The target was a cupin domain-containing protein from Phenylobacterium sp., and the sequence used may represent one domain of it. Its binding site combined a largely hydrophobic patch of strands with neighbouring loops bearing aromatic, proline and polar residues. The binder was a nanobody. All structures and outcomes here were computed, with each effect judged from a predicted interface rather than measured.

Target sequence: MPAELTGDIDPTTAWPDNRFAPTANGTSCFVIEVPPDAPYTPPFMHSTETLDYLVVLRGEIYCVLEDGEVLLKTGDICVQRGARHAWSNRTSAPCLLFAVMIDGVSG

Starting nanobody: QVQLVESGGGLVQAGASLRLSCAASGSISESEGSKLGWYRQAPGKQRELVAAIKTRDDSTNYADSVKGRFTISRDRAKNMVYLQMNSLKPEDTAVYYCNFVKPNPFYPQESWGQGTQVTVSS

Backbone model:
Amino acid sequence: MPAELTGDIDPTTAWPDNRFAPTANGTSCFVIEVPPDAPYTPPFMHSTETLDYLVVLRGEIYCVLEDGEVLLKTGDICVQRGARHAWSNRTSAPCLLFAVMIDGVSG
Amino acid sequence: QVQLVESGGGLVQAGASLRLSCAASGSISESEGSKLGWYRQAPGKQRELVAAIKTRDDSTNYADSVKGRFTISRDRAKNMVYLQMNSLKPEDTAVYYCNFVKPNPFYPQESWGQGTQVTVSS
């Protein structure tokens, strides 16, 4: 089911409650700046019922999985299929990601 | 955005009790990973966790140094978080900060209060 893109609206400025998840049967498409890991709060392991396509536009970031982790560098593409994961920016600079999240049905 | 204001700090003698309060303005998310907490920072030291309460199920976590002496609680109706500090020691002297963490799919968003000073004299 095709989704309406927000081509003339910056999604990061139009989403007041930082809501990234797509509507039912929809998609969301955005750029997000992931700050360096906070010194007191560890990366948050979570999952979403979505198929996610991500591209690192600037910087680098770890995708932390239950059984390991993968470093993503500028230009790398990551596909997340609902697995538990966390994002960890271990550098001192923000990481810029382009993301598409596609609503998935788990049951 | 959540704003947090701490109160209840002061100067007390060793062995005394204090109750810190944190007033939250704004909505406190009960989503997975969301938590309210108290941190403290003594001069020249790193800020450290004292106690946290998960907003979904009210489960708690404490630093070993305060277990049995400190209790975190909240009043959901008043949007308040408390830290009951009993049997205070000089080592508990620090600025105490209230904290709220609301994860988004990419990072934990944090809100911090300005802090309240607790000083425990021997």
């Amino acid at each position: 089911m095709p989704a309406e893109l927000t081509g003339d609206i910056d999604p990061t400025t139009a989403w007041p409650d930082n809501r990234f998840a797509p509507t039912a049967n929809g998609t969301s498409c955005f750029v997000i700046e992931v700050p360096p890991d906070a010194p007191y709060t560890p990366p948050f392991m979570h999952s979403t019922e979505t198929l996610d396509y991500l591209v690192v536009l600037r910087g680098e970031i770890y995708c932390v999985l239950e059984d390991g982790e993968v470093l993503l560098k500028t230009g790398d593409i990551c596909v997340q299929r609902g697995a538990r994961h966390a994002w960890s920016n271990r550098t001192s600079a923000p990481c810029l990601l382009f993301a598409v999240m596609i609503d998935g049905v788990s049951g | 955005q959540v704003q947090l204001v701490e109160s209840g700090g002061g100067l007390v003698q060793a062995g005394a009790s204090l109750r810190l309060s944190c007033a939250a303005s704004g909505s406190i998310s009960e989503s997975e990973g969301s938590k309210l907490g108290w941190y403290r920072q003594a001069p020249g030291k790193q800020r450290e966790l004292v106690a946290a309460i998960k907003t979904r199920d009210d489960s708690t976590n404490y630093a070993d140094s305060v277990k049995g002496r400190f209790t975190i609680s909240r009043d959901r109706a008043k949007n308040m978080v408390y830290l009951q500090m009993n049997s205070l020691k000089p080592e508990d002297t620090a600025v105490y900060y209230c904290n709220f963490v609301k994860p988004n799919p990419f990072y934990p968003q944090e809100s911090w209060g300005q802090g309240t000073q607790v000083t425990v004299s021997s």

Numbering runs sequentially along each chain, not by an antibody scheme. The nanobody's CDR3 reached across the strands, while its CDR1 Glu32 lay against target Phe44 and framework residues met target Tyr40. Each variant was built on and compared with the template, the best design up to that point.

Mutating CDR3 proline 105 to valine and phenylalanine 106 to asparagine sharply lowered predicted affinity. Pro105 had rested on target Phe20, its backbone hydrogen-bonding to His46 and Trp87. Phe106 had sat among target Phe20, Phe30, Ile32, Leu54, Trp87 and Leu97. The variant had no reliable pose. Asparagine seems ill suited to that oily pocket, but the two mutations were not separated.

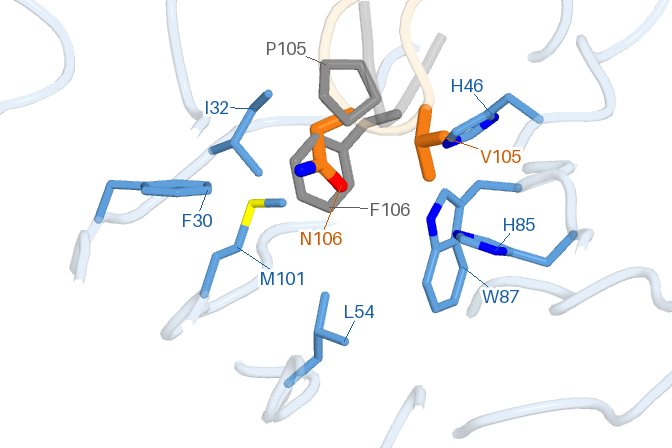
Valine 105 and asparagine 106 are overlaid on the earlier pose near target Phe30, His46 and Trp87, with old side chains gray, new ones orange and target residues blue. Only one of the repeated predictions is pictured each time, with dashes for its possible hydrogen bonds; the discussion ignores those that don't recur across predictions.

Changing proline 105 to aspartate was expected to enhance affinity. The proline's contact with the target's Phe20 ring gave way to a salt bridge with Arg19 and hydrogen bonds to the backbone of Phe20 and Ala21, while the bond to His46 survived. The carboxylate probably suited this polar edge of the pocket. This variant became the template.

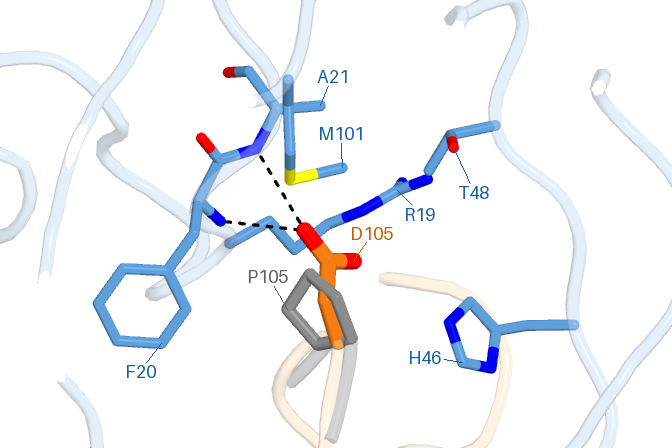
Proline 105 to aspartate, with target Arg19, Phe20, Ala21 and His46.

With CDR3 asparagine 104 changed to tryptophan, the design came out far behind in the prediction. Asn104 had nestled against target Asn18 and Phe20. No dependable pose emerged, perhaps because the large indole could not fit there.

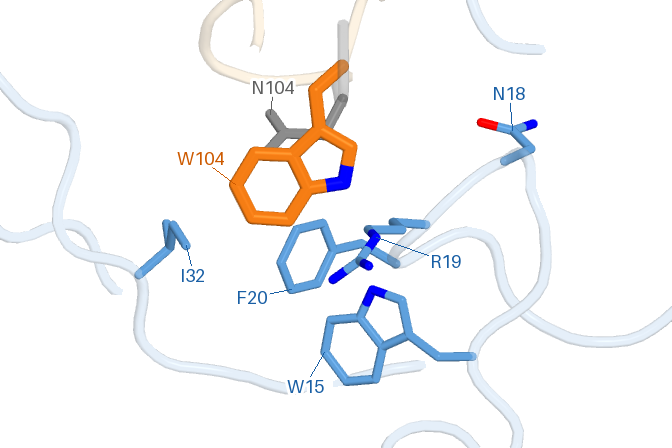
Asparagine 104 to tryptophan, with target Asn18, Arg19 and Phe20.

Combining aspartate 105 to glycine with phenylalanine 106 to leucine gave a much weaker predicted binder, which could not be placed with confidence. Glycine removed the partner of target Arg19, and leucine offered less bulk to the pocket. Either could have been responsible.

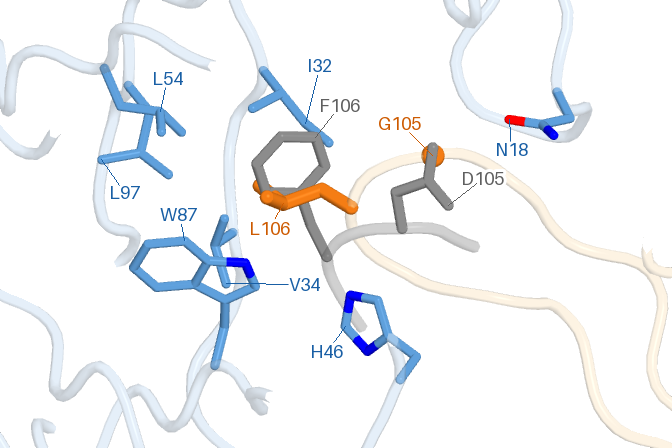
Aspartate 105 to glycine and phenylalanine 106 to leucine, with target Ile32, His46 and Trp87.

Predicted affinity rose with lysine 35 to tyrosine in CDR1 and proline 108 to asparagine in CDR3. Lys35 had lacked a stable target contact, and the tyrosine only grazed target Thr41. Pro108 had leaned on Thr41, whereas the asparagine hydrogen-bonded to it and to the backbone of Pro42. Binder Tyr39 lost a bond to target Tyr40. The new bonds may have helped, though neither mutation was tested alone. Both entered the template.

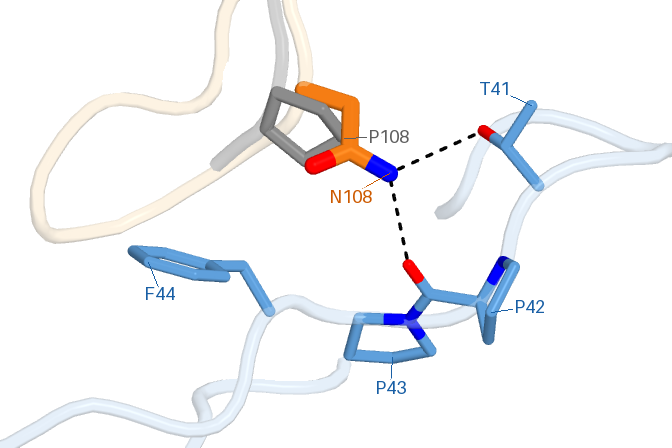
Proline 108 to asparagine, with target Thr41 and Pro42.

Phenylalanine 106 to valine, together with CDR3 glutamine 109 to threonine, was expected to reduce affinity greatly. The pose became uncertain. Valine may have underfilled the pocket, but Gln109 had also hydrogen-bonded to target Asn18, so the cause remained open.

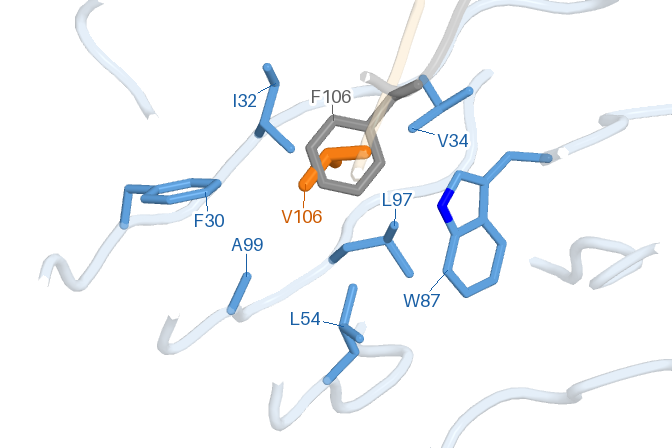
Phenylalanine 106 to valine, with target Phe30, Leu54 and Trp87.

Asparagine 108 to tyrosine fell well behind in the prediction. The ring spread over target Thr41, Pro43 and Phe44, and the bond to Pro42 remained. However, the hydrogen bond to Thr41 disappeared, and binder Glu110 no longer pressed against that residue. Added bulk apparently disturbed the fit around Thr41.

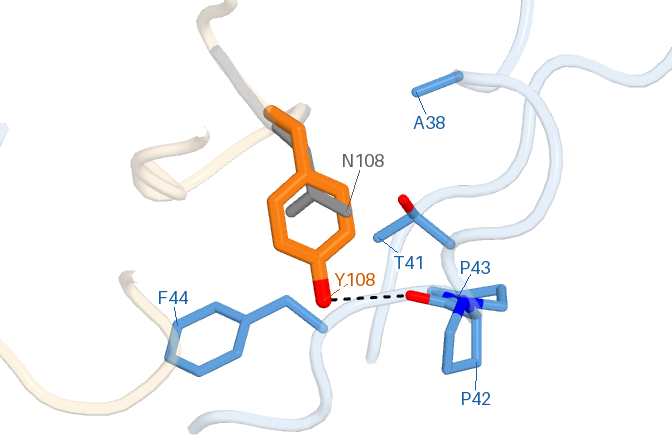
Asparagine 108 to tyrosine, with target Thr41, Pro43 and Phe44.

Replacing CDR1 glycine 33 with threonine lowered predicted affinity. Glycine had only brushed target Phe44. Threonine made fuller contact, but binder Glu32 lost its own, suggesting that one contact had merely displaced another.

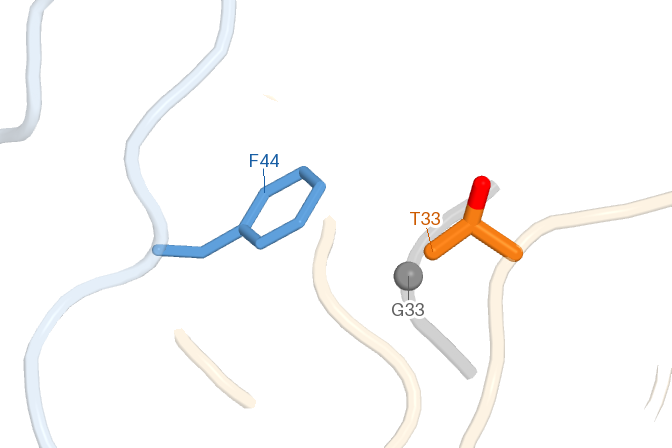
Glycine 33 to threonine, with target Phe44.

A much weaker binder was expected from CDR3 proline 103 to alanine plus tyrosine 107 to glutamine. Pro103 had lain against target Phe44, and Tyr107 against Val34 and Pro35. The variant found no convincing pose. Glutamine may have covered the nonpolar surface poorly, although its effect was not isolated.

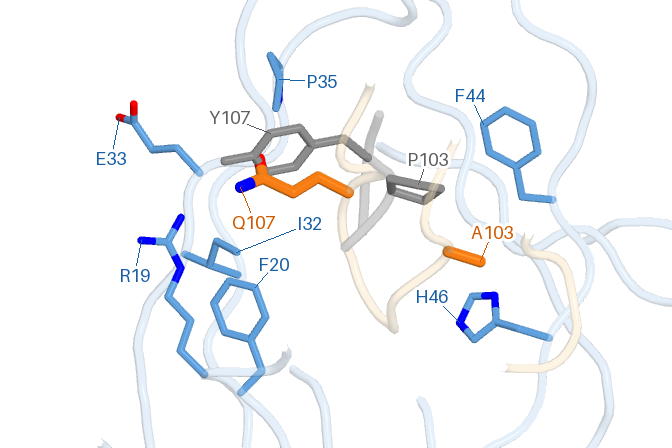
Proline 103 to alanine and tyrosine 107 to glutamine, with target Pro35 and Phe44.

For tyrosine 107 to methionine, predicted affinity fell steeply. Methionine touched target Ile32 and Pro35 but not Val34. Binder Asn104 and Gln109 also lost contacts with target Asn18, as did Asp105 with Phe20. The rigid ring may therefore have helped position the whole loop.

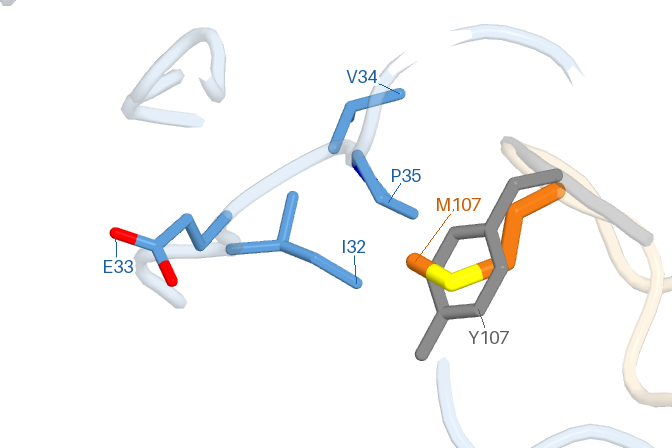
Tyrosine 107 to methionine, with target Ile32, Val34 and Pro35.

Proline 103 to serine came out ahead in the prediction. Serine made less contact with target Phe44, but binder Val101 and Asn108 settled against Thr41, and Glu110 against Ala38. Hydrogen bonds from Asn108 to Thr41 and from Gln109 to Asn18 were lost. Removing the proline may have let CDR3 reseat itself, though this mixed exchange does not fully explain the gain. Serine joined the template.

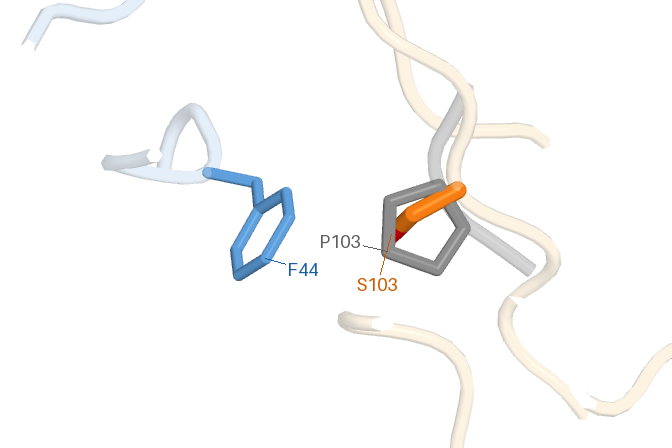
Proline 103 to serine, with target Phe44.

CDR1 serine 31 to lysine, paired with CDR3 glutamate 110 to leucine, caused a large drop in predicted affinity. Ser31 had skimmed target Asp17, and the lysine reached further, bringing its positive charge near Arg19. Glu110 had hydrogen-bonded to the backbone of target Tyr40 and Thr41 and to the Thr41 side chain. Leucine touched Ala38, Pro39 and Thr41 without those bonds. Repulsion and lost bonding could both have contributed.

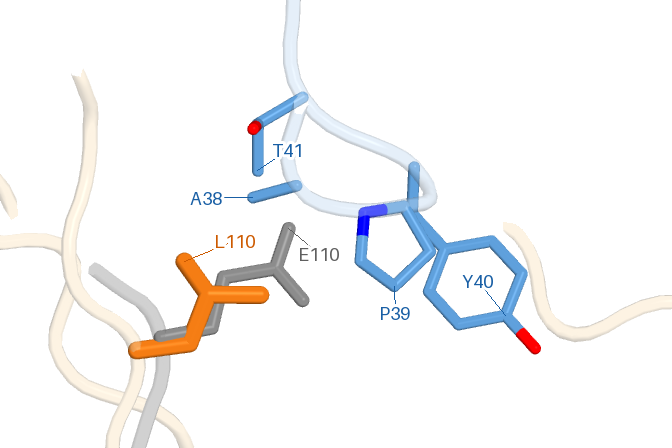
Glutamate 110 to leucine, with target Ala38, Pro39, Tyr40 and Thr41.

Glutamate 110 to aspartate was expected to be a far weaker binder. The charge was unchanged, but aspartate scarcely reached target Ala38 and Thr41 and made none of the hydrogen bonds. One methylene less seemed to leave the carboxylate short of its partners.

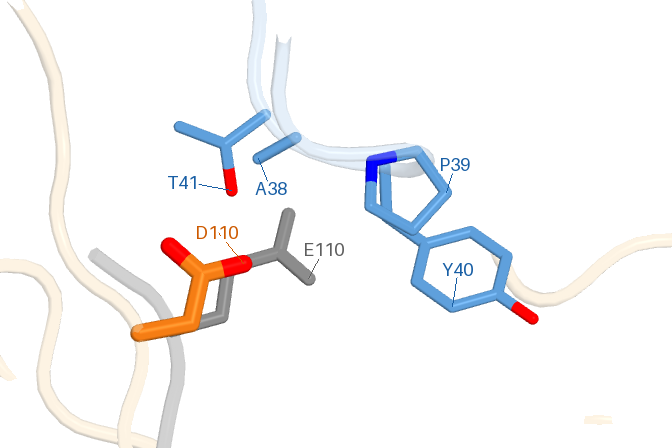
Glutamate 110 to aspartate, with target Ala38, Tyr40 and Thr41.

Changing phenylalanine 106 to methionine reduced predicted affinity severely and left no trustworthy pose. This single mutation suggested that hydrophobicity alone was insufficient. The pocket around target Phe30, Leu54 and Trp87 probably needed the broad, flat ring.

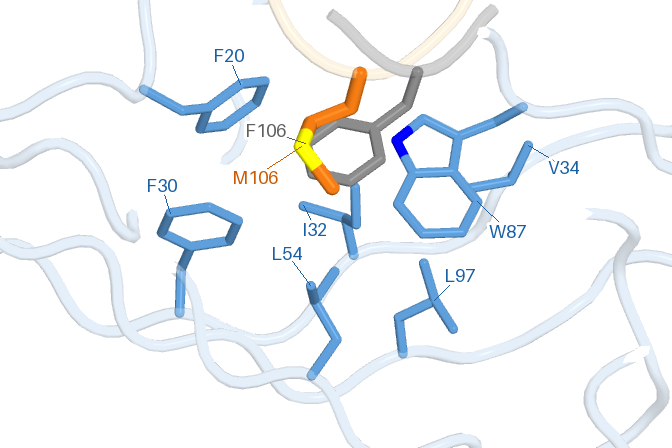
Phenylalanine 106 to methionine, with target Phe20, Phe30, Leu54 and Trp87.

Glutamate 110 to isoleucine came out behind in the prediction. Isoleucine lay against target Ala38, Pro39 and Thr41, and binder Asn108 regained its bond to Thr41. This apparently could not replace the glutamate's hydrogen bonds, although the retained nonpolar contact may explain a smaller loss than with aspartate.

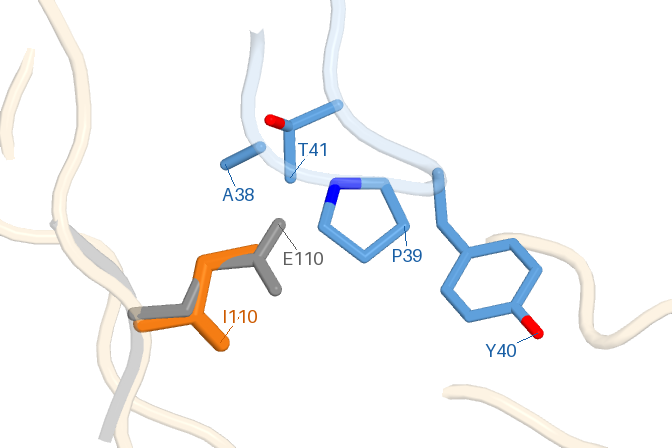
Glutamate 110 to isoleucine, with target Ala38, Pro39 and Thr41.

Glycine 33 to glutamate was expected to reduce affinity. Like threonine, glutamate met target Phe44 at the expense of binder Glu32. The same result from such different side chains suggested a need for glycine's small size or backbone freedom.

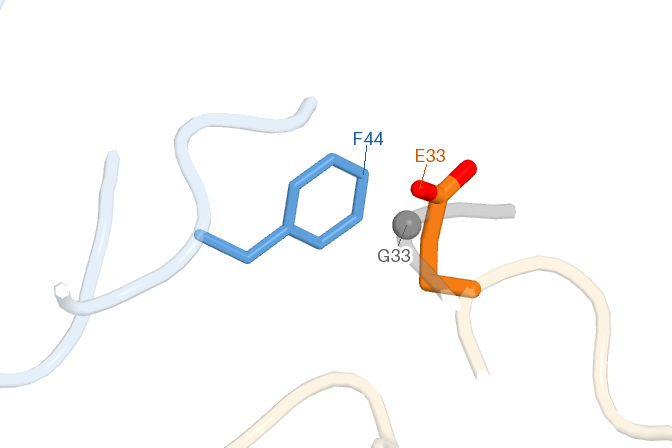
Glycine 33 to glutamate, with target Phe44.

The best design overall carried lysine 35 to tyrosine, proline 103 to serine, proline 105 to aspartate and proline 108 to asparagine. Its interface was modelled with confidence, and it was expected to be a much stronger binder than the starting nanobody.

Final nanobody: QVQLVESGGGLVQAGASLRLSCAASGSISESEGSYLGWYRQAPGKQRELVAAIKTRDDSTNYADSVKGRFTISRDRAKNMVYLQMNSLKPEDTAVYYCNFVKSNDFYNQESWGQGTQVTVSS

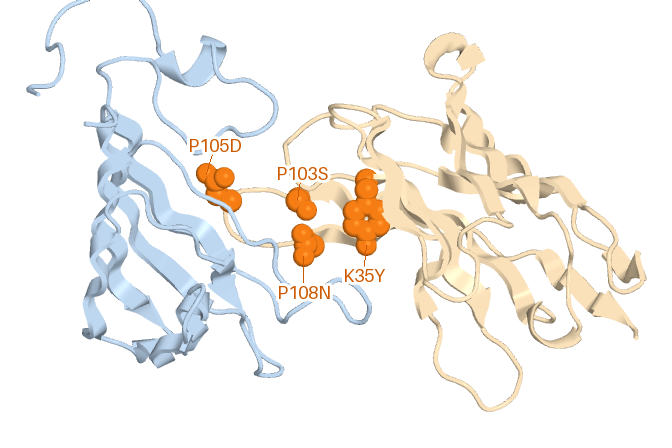
The whole final complex, with the target pale blue, the nanobody pale orange and side chains that differ from the start as orange spheres.

For this target, the predictions favored an interface carried by CDR3, with phenylalanine at binder position 106 filling the hydrophobic pocket and tyrosine at 107 covering target Ile32, Val34 and Pro35. At 110 they favored glutamate, long enough to hydrogen-bond to target Tyr40 and Thr41. Compact polar residues suited the surrounding positions: serine at 103, asparagine at 104 and 108, and aspartate at 105. That aspartate ended up against target His46, without its earlier salt bridge to Arg19. In CDR1, glycine at 33 left Glu32 in contact with target Phe44.

The predictions argued against replacing either CDR3 aromatic at 106 or 107, placing large rings at 104 or 108, adding a side chain at 33, and making position 110 shorter or nonpolar.